Biochemist: This site sets greasy helical side chains beside strands and loops bearing both acids and bases. How does an antibody cover the grease without stranding a charge? The target is a DprA winged helix domain-containing protein from Mycobacterium sp. 1245111.1, and the binder is an Fv, numbered sequentially along each chain.

Target sequence: MAGSRRTGCAKQGEPMSTSANGDELGAQVLNLLQAKDQPLGSILRALAAQGVSRAVASNTIDTLIHQGRIVVTDQRRVQLVRNQPAEAAG

Starting design: VH: EVQLVESGGGLVQPGGSLRLSCATSGFTFSNYDMSWVRQPPGKALEWLGFIRNTENGETTEYSASVKGRFSISRDNSQSILYLQMNTLRAEDSATYYCARADIVSPELDYWGQGTSVTVSS VL: DIVMTQSPSSLAVSAGEKVTMSCKSSQSVLLSEINYNFLAWYQQKPGQSPKLLIYWASTRHSGVPDRFTGSGSGTDFTLTINGVQAEDLAVYYCKQRFSLSTFGGGTKLELK

Structural biologist: Every structure and binding outcome here is predicted, and none is measured. At the start, the light chain lies against the target's helices around Leu40, Ile61 and Ile65 and reaches Arg76 on a strand. The heavy chain faces the more polar stretch from Asp74 to Arg82.

Biochemist: What happens with isoleucine in place of heavy-chain Phe27 and tyrosine in place of heavy-chain Phe50?

Structural biologist: Predicted binding is essentially unchanged, so we keep the starting design. Neither residue at position 27 touches the target consistently. Phe50 rests against the target's Asp74, and tyrosine keeps that contact while adding a hydrogen bond. That bond brings no net benefit in this pair.

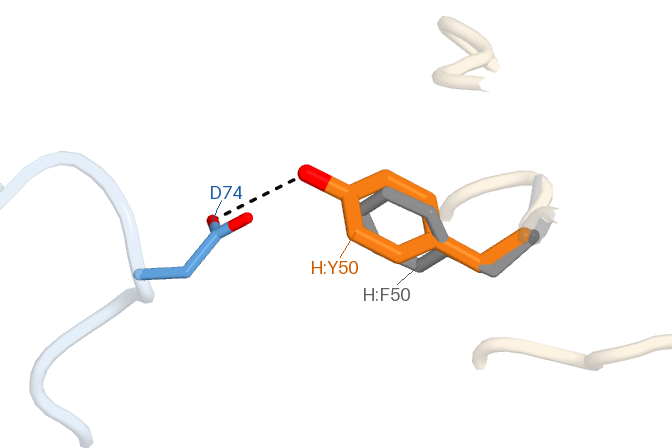
Tyrosine in place of heavy-chain Phe50 near target Asp74, with the old binder overlaid on the new pose, the old side chain gray, the new one orange and target residues blue. Throughout, dashed lines are the polar contacts of just the one model drawn; the discussion ignores those that don't recur across predictions.

Biochemist: And tryptophan in place of light-chain Leu31, with methionine in place of light-chain Phe38?

Structural biologist: That pair is expected to hurt badly. Leu31 lies against the target's Leu40 and Arg76, and Phe38 against its Val72, but the mutant has no reliable bound structure. Tryptophan may crowd the site, or flexible methionine may be a poor stand-in for a flat ring; we cannot separate them.

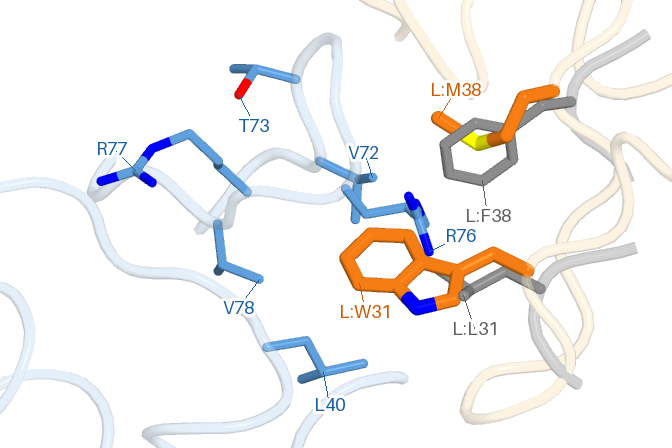
Tryptophan and methionine in place of light-chain Leu31 and Phe38, with target Leu40, Val72 and Arg76.

Biochemist: What about phenylalanine in place of heavy-chain Tyr32?

Structural biologist: It is predicted to be harmless but no help, and is not kept. The pose moves, yet neither ring makes a lasting target contact, which probably explains why the hydroxyl is dispensable.

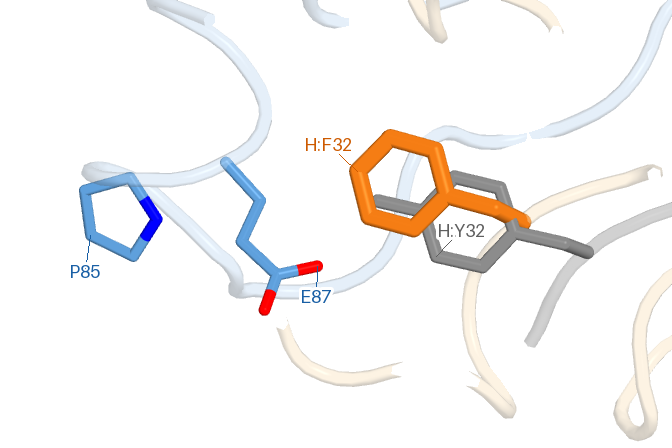
Phenylalanine in place of heavy-chain Tyr32, with target Pro85 and Glu87.

Biochemist: Suppose we put tryptophan in place of light-chain Tyr36.

Structural biologist: Predicted binding is sharply reduced. Tyr36 hydrogen-bonds to the target's Asp62 while its ring covers Ile65, serving both the polar and greasy parts of a helix. Tryptophan yields no dependable pose, perhaps because it is wider and holds its hydrogen-bond donor elsewhere.

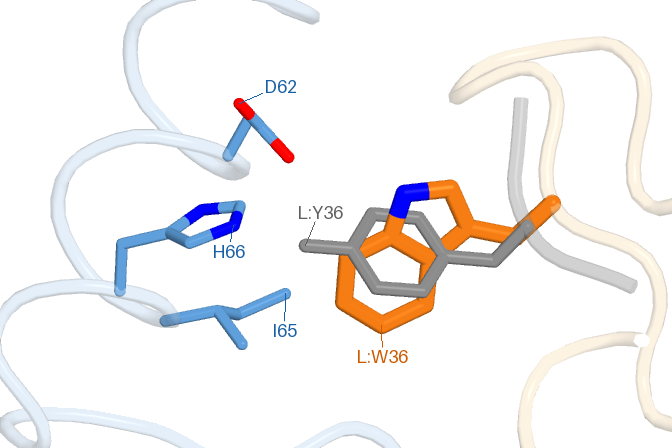
Tryptophan in place of light-chain Tyr36, with target Asp62, Ile65 and His66.

Biochemist: How does lysine in place of heavy-chain Asp33 fare?

Structural biologist: It scores above the starting design and becomes the best design so far. Asp33 puts a negative charge close to the target's Asp74, whereas lysine forms a salt bridge with it. The pose shifts: light-chain Trp56 gains contact with target His66, light-chain Phe38 and Arg97 let go of target Val72, and heavy-chain Glu55 stops packing against target Arg82, though their salt bridge remains. Turning repulsion into attraction seems to outweigh those losses.

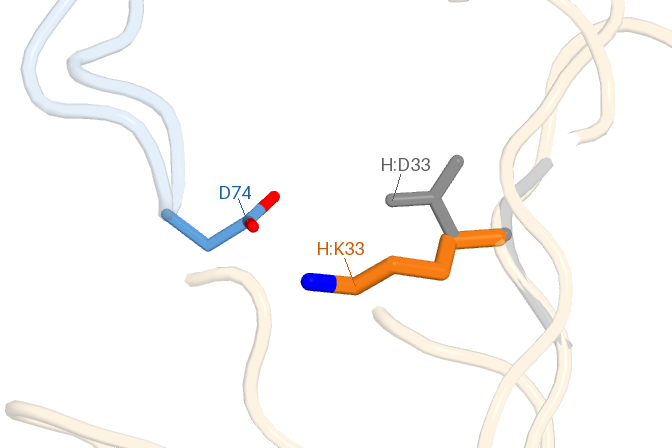
Lysine in place of heavy-chain Asp33 near target Asp74, with the old binder overlaid on the new pose.

Biochemist: With Lys33 carried forward, what about lysine in place of heavy-chain Asn56 and glycine in place of light-chain Glu33?

Structural biologist: Together they are predicted to be very harmful. Asn56 hydrogen-bonds to the target's Gln79, and Glu33 leans on its Leu44. Lysine changes the reach and charge of one, while glycine removes the other side chain and may loosen its loop. No convincing complex emerges, and either could be responsible.

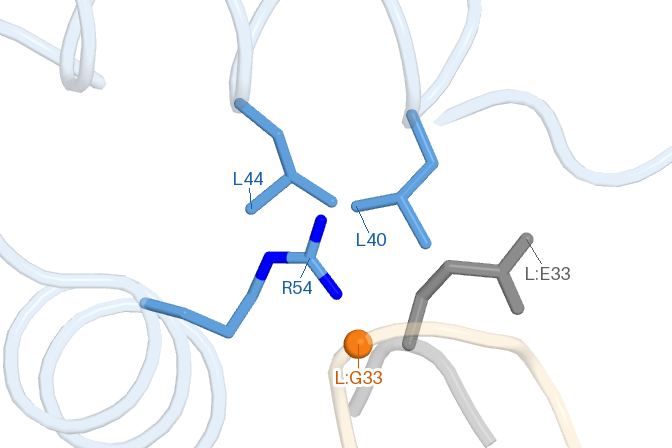
Glycine in place of light-chain Glu33, with target Leu40, Leu44 and Arg54.

Biochemist: Take aspartate in place of heavy-chain Asn31 and arginine in place of heavy-chain Glu55.

Structural biologist: This mutant scores below the best design so far. Asn31 only grazes the target's Asn83, and aspartate hydrogen-bonds to it. Arg55 bonds to the backbone of target Leu33 and lies against target Arg82, but replaces Glu55's salt bridge to that arginine with a meeting of positive charges. That plausibly costs more than the new contacts return.

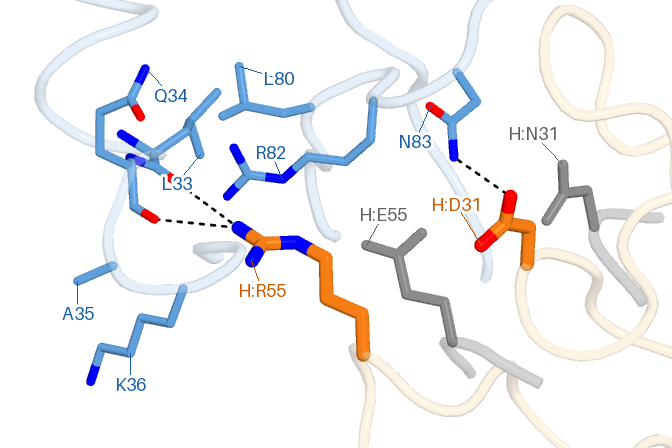
Arginine and aspartate in place of heavy-chain Glu55 and Asn31, with target Leu33, Arg82 and Asn83.

Biochemist: What does lysine in place of heavy-chain Arg52 do?

Structural biologist: Predicted binding is greatly reduced. Arg52 forms a salt bridge with the target's Asp74 and lies along its Gln75. Lysine leaves both and pairs with target Asp37 instead. Charge alone seems insufficient; arginine's reach and broad guanidinium group probably matter too.

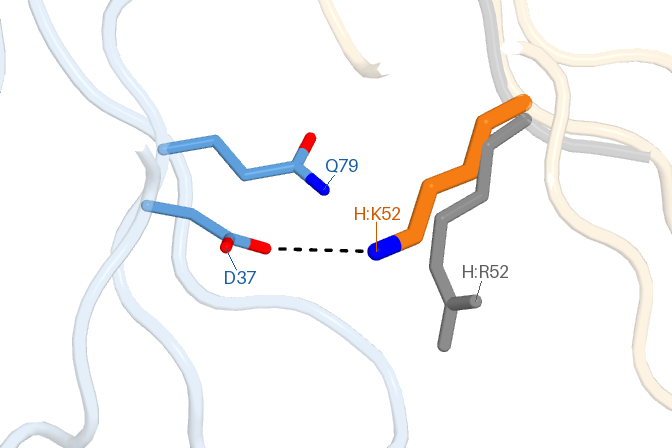
Lysine in place of heavy-chain Arg52, with target Asp37 and Gln79 and the old binder overlaid on the new pose.

Biochemist: And tyrosine in place of light-chain Phe98?

Structural biologist: That is expected to hurt. Both residues pack against the target's Arg76 and make a backbone hydrogen bond with it, and light-chain Phe38 even regains target Val72. The contacts do not explain the decline.

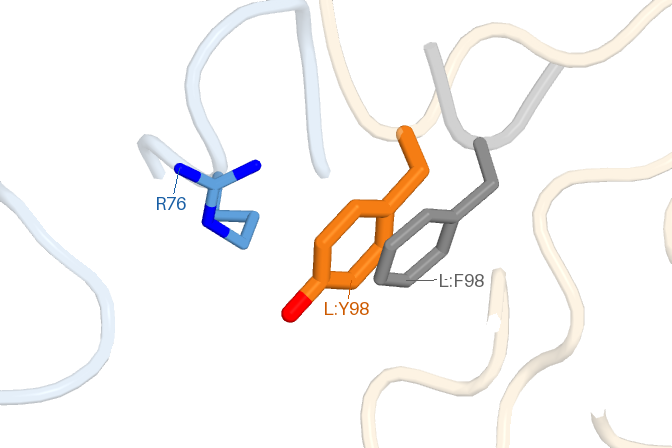
Tyrosine in place of light-chain Phe98, with target Arg76.

Biochemist: Consider arginine in place of heavy-chain Ile103 with tyrosine in place of light-chain Ile34.

Structural biologist: The mutant scores far below the best design so far and cannot be placed on the target with confidence. Ile103 meets the target's Val81, and Ile34 nestles against its Leu40 and Ile61. A charge at the first hydrophobic contact or a bulky ring at the second could each be disruptive.

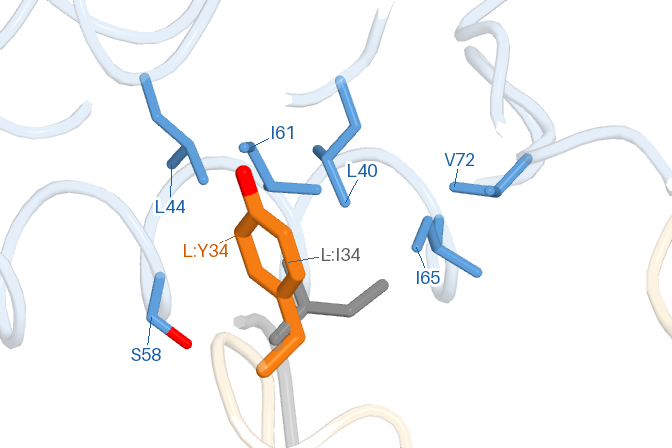
Tyrosine in place of light-chain Ile34, overlaid on the earlier design's pose, with target Leu40, Leu44, Ile61 and Ile65.

Biochemist: What about arginine in place of heavy-chain Glu55 on its own?

Structural biologist: Predicted binding is reduced severely. Attraction to the target's Arg82 again gives way to like charges, the pose shifts, and light-chain Phe98 loses its backbone hydrogen bond with target Arg76. So the charge reversal is damaging by itself, and Asp31 apparently cushions it in the paired mutant.

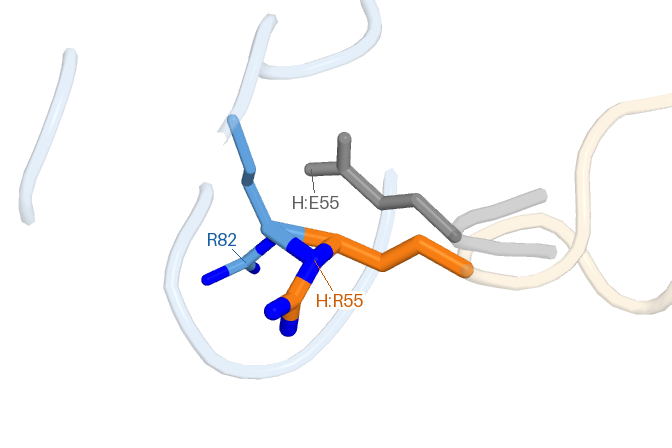
Arginine in place of heavy-chain Glu55 near target Arg82, with the old binder overlaid on the new pose.

Biochemist: How about leucine in place of heavy-chain Asn31 and valine in place of light-chain Glu33?

Structural biologist: These are expected to hurt a great deal, leaving no trustworthy pose. Asn31 just brushes the target's Asn83, while Glu33 rests on its Leu44, which short, branched valine might not reach. Both mutants that replace Glu33 fare poorly, but each carries another substitution, so its role is only suspected.

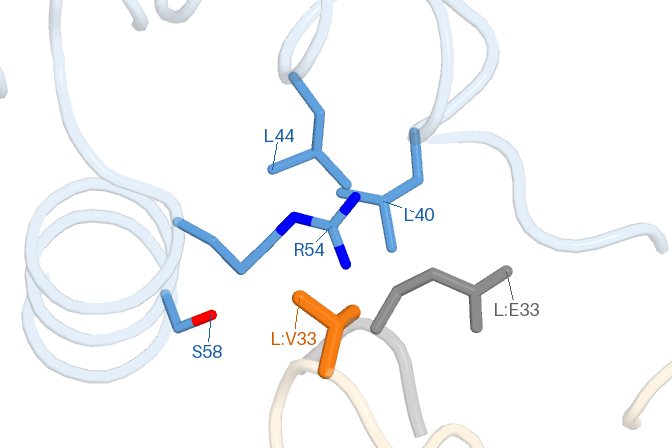
Valine in place of light-chain Glu33, with target Leu40, Leu44, Arg54 and Ser58.

Biochemist: And asparagine in place of heavy-chain Glu55?

Structural biologist: It is predicted to be very harmful. Asparagine is shorter and neutral, so it cannot supply the salt bridge to the target's Arg82, and no reliable complex results. Taken with the arginine mutants, this suggests that avoiding repulsion is not enough and the attraction itself matters.

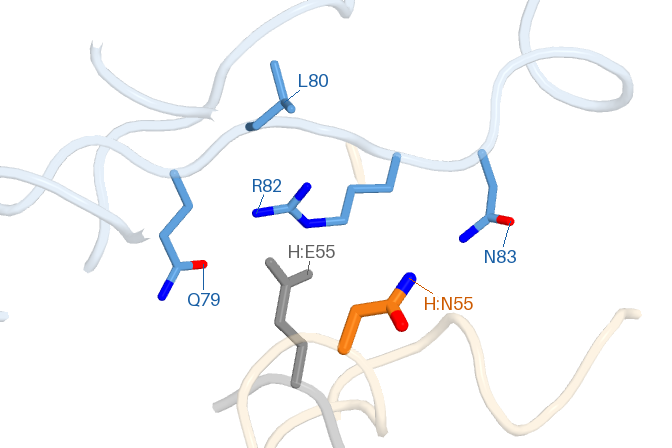
Asparagine in place of heavy-chain Glu55, with target Gln79, Leu80, Arg82 and Asn83.

Biochemist: What follows from glutamine in place of heavy-chain Arg52?

Structural biologist: Predicted binding is much reduced. The contacts with the target's Asp74 and Gln75 disappear, the pose moves, and glutamine merely skims target Gln79. A neutral amide seems unable to stand in for guanidinium, despite some added packing elsewhere.

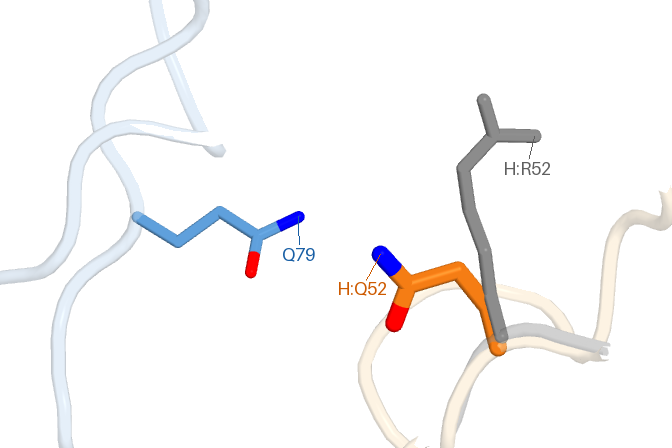
Glutamine in place of heavy-chain Arg52 near target Gln79, with the old binder overlaid on the new pose.

Biochemist: Now take aspartate in place of heavy-chain Asn31 with arginine in place of heavy-chain Pro106.

Structural biologist: Predicted binding is improved, making this the best design so far. Asp31, like the asparagine, only grazes the target's Asn83. Pro106 sits against target Val71, whereas arginine lightly brushes Val71, Val72 and Thr73. Meanwhile, light-chain Ile34 gains a backbone hydrogen bond with target Ser58. Such faint direct contacts hardly explain the gain. Removing proline may let the loop settle differently, but neither substitution can be credited alone.

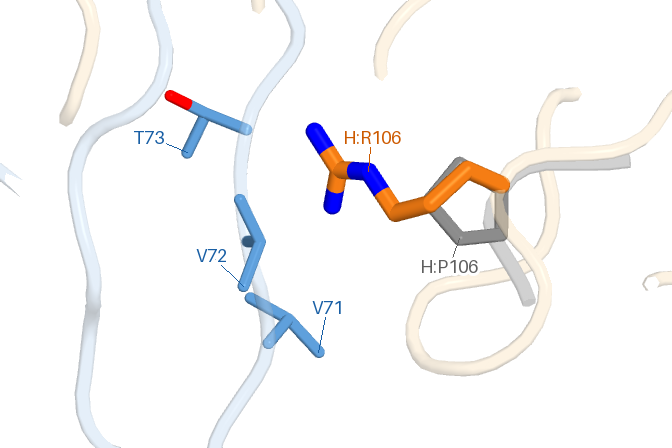
Arginine in place of heavy-chain Pro106, with target Val71, Val72 and Thr73.

Biochemist: Keeping both of those, what about leucine in place of heavy-chain Arg52?

Structural biologist: That scores far below the best design so far. Leucine holds no stable target contact, giving up Asp74 and Gln75, and heavy-chain Phe50 also leaves Asp74. Light-chain Arg97 picks up a salt bridge to that aspartate, apparently without compensating. As with lysine and glutamine, arginine's particular fit seems to be what is missing.

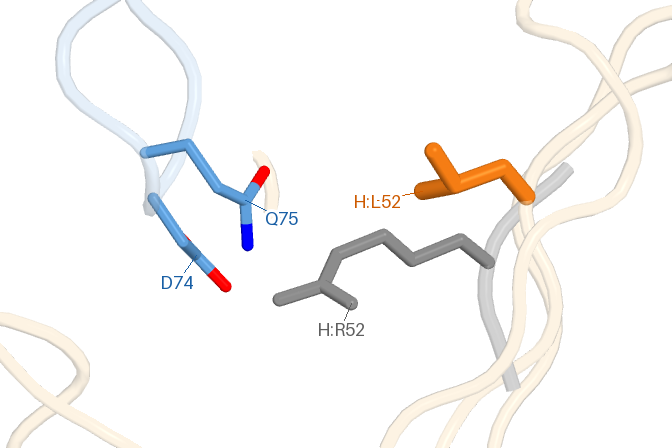
Leucine in place of heavy-chain Arg52, with target Asp74 and Gln75.

Biochemist: And aspartate in place of light-chain Leu31?

Structural biologist: It is expected to hurt substantially. Leucine lies against the target's Arg76, and aspartate forms a salt bridge with it, as does light-chain Glu33. However, light-chain Ile34 loses target Ile61, and light-chain Phe98 loses its backbone hydrogen bond with Arg76. The new charge pairs may pull the loop away from its hydrophobic footing.

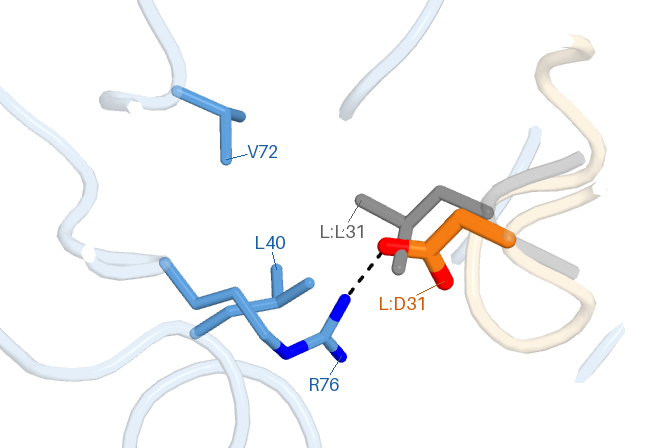
Aspartate in place of light-chain Leu31, with target Leu40, Val72 and Arg76.

Biochemist: Which design comes out best overall?

Structural biologist: The one with aspartate in place of Asn31, lysine in place of Asp33 and arginine in place of Pro106, all heavy-chain substitutions. Its predicted binding is greatly improved over the start, and its interface is modelled with confidence.

Final design: VH: EVQLVESGGGLVQPGGSLRLSCATSGFTFSDYKMSWVRQPPGKALEWLGFIRNTENGETTEYSASVKGRFSISRDNSQSILYLQMNTLRAEDSATYYCARADIVSRELDYWGQGTSVTVSS VL: DIVMTQSPSSLAVSAGEKVTMSCKSSQSVLLSEINYNFLAWYQQKPGQSPKLLIYWASTRHSGVPDRFTGSGSGTDFTLTINGVQAEDLAVYYCKQRFSLSTFGGGTKLELK

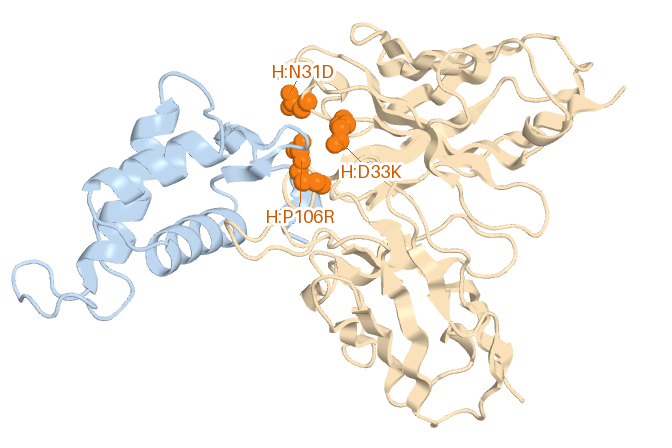
The final complex, with the target pale blue, the binder pale orange and side chains that differ from the start as orange spheres.

Biochemist: So what does this target want from a binder?

Structural biologist: The predictions favor matched charges on the heavy chain: lysine at 33 and specifically arginine at 52 for the target's Asp74, and glutamate at 55 for its Arg82. Around these, heavy-chain Phe50, Asn56 and Ile103 meet target Asp74, Gln79 and Val81. Heavy-chain Asp31 and Arg106 are favored as a pair.

On the light chain, they favor close packing: Ile34 against target Leu40 and Ile61, Glu33 against Leu44, and the rings of Tyr36 and Trp56 over Ile65 and His66, with Tyr36's hydroxyl reaching Asp62. Target Arg76 is best met by nonpolar light-chain Leu31, Phe38 and Phe98, the last through a backbone hydrogen bond. Some of these preferences rest only on paired substitutions or modelled contacts.

The predictions argue against like charges facing the target's Asp74 or Arg82, against enlarging light-chain Tyr36 or Phe98, and against trading established packing for a salt bridge merely because an opposite charge is nearby.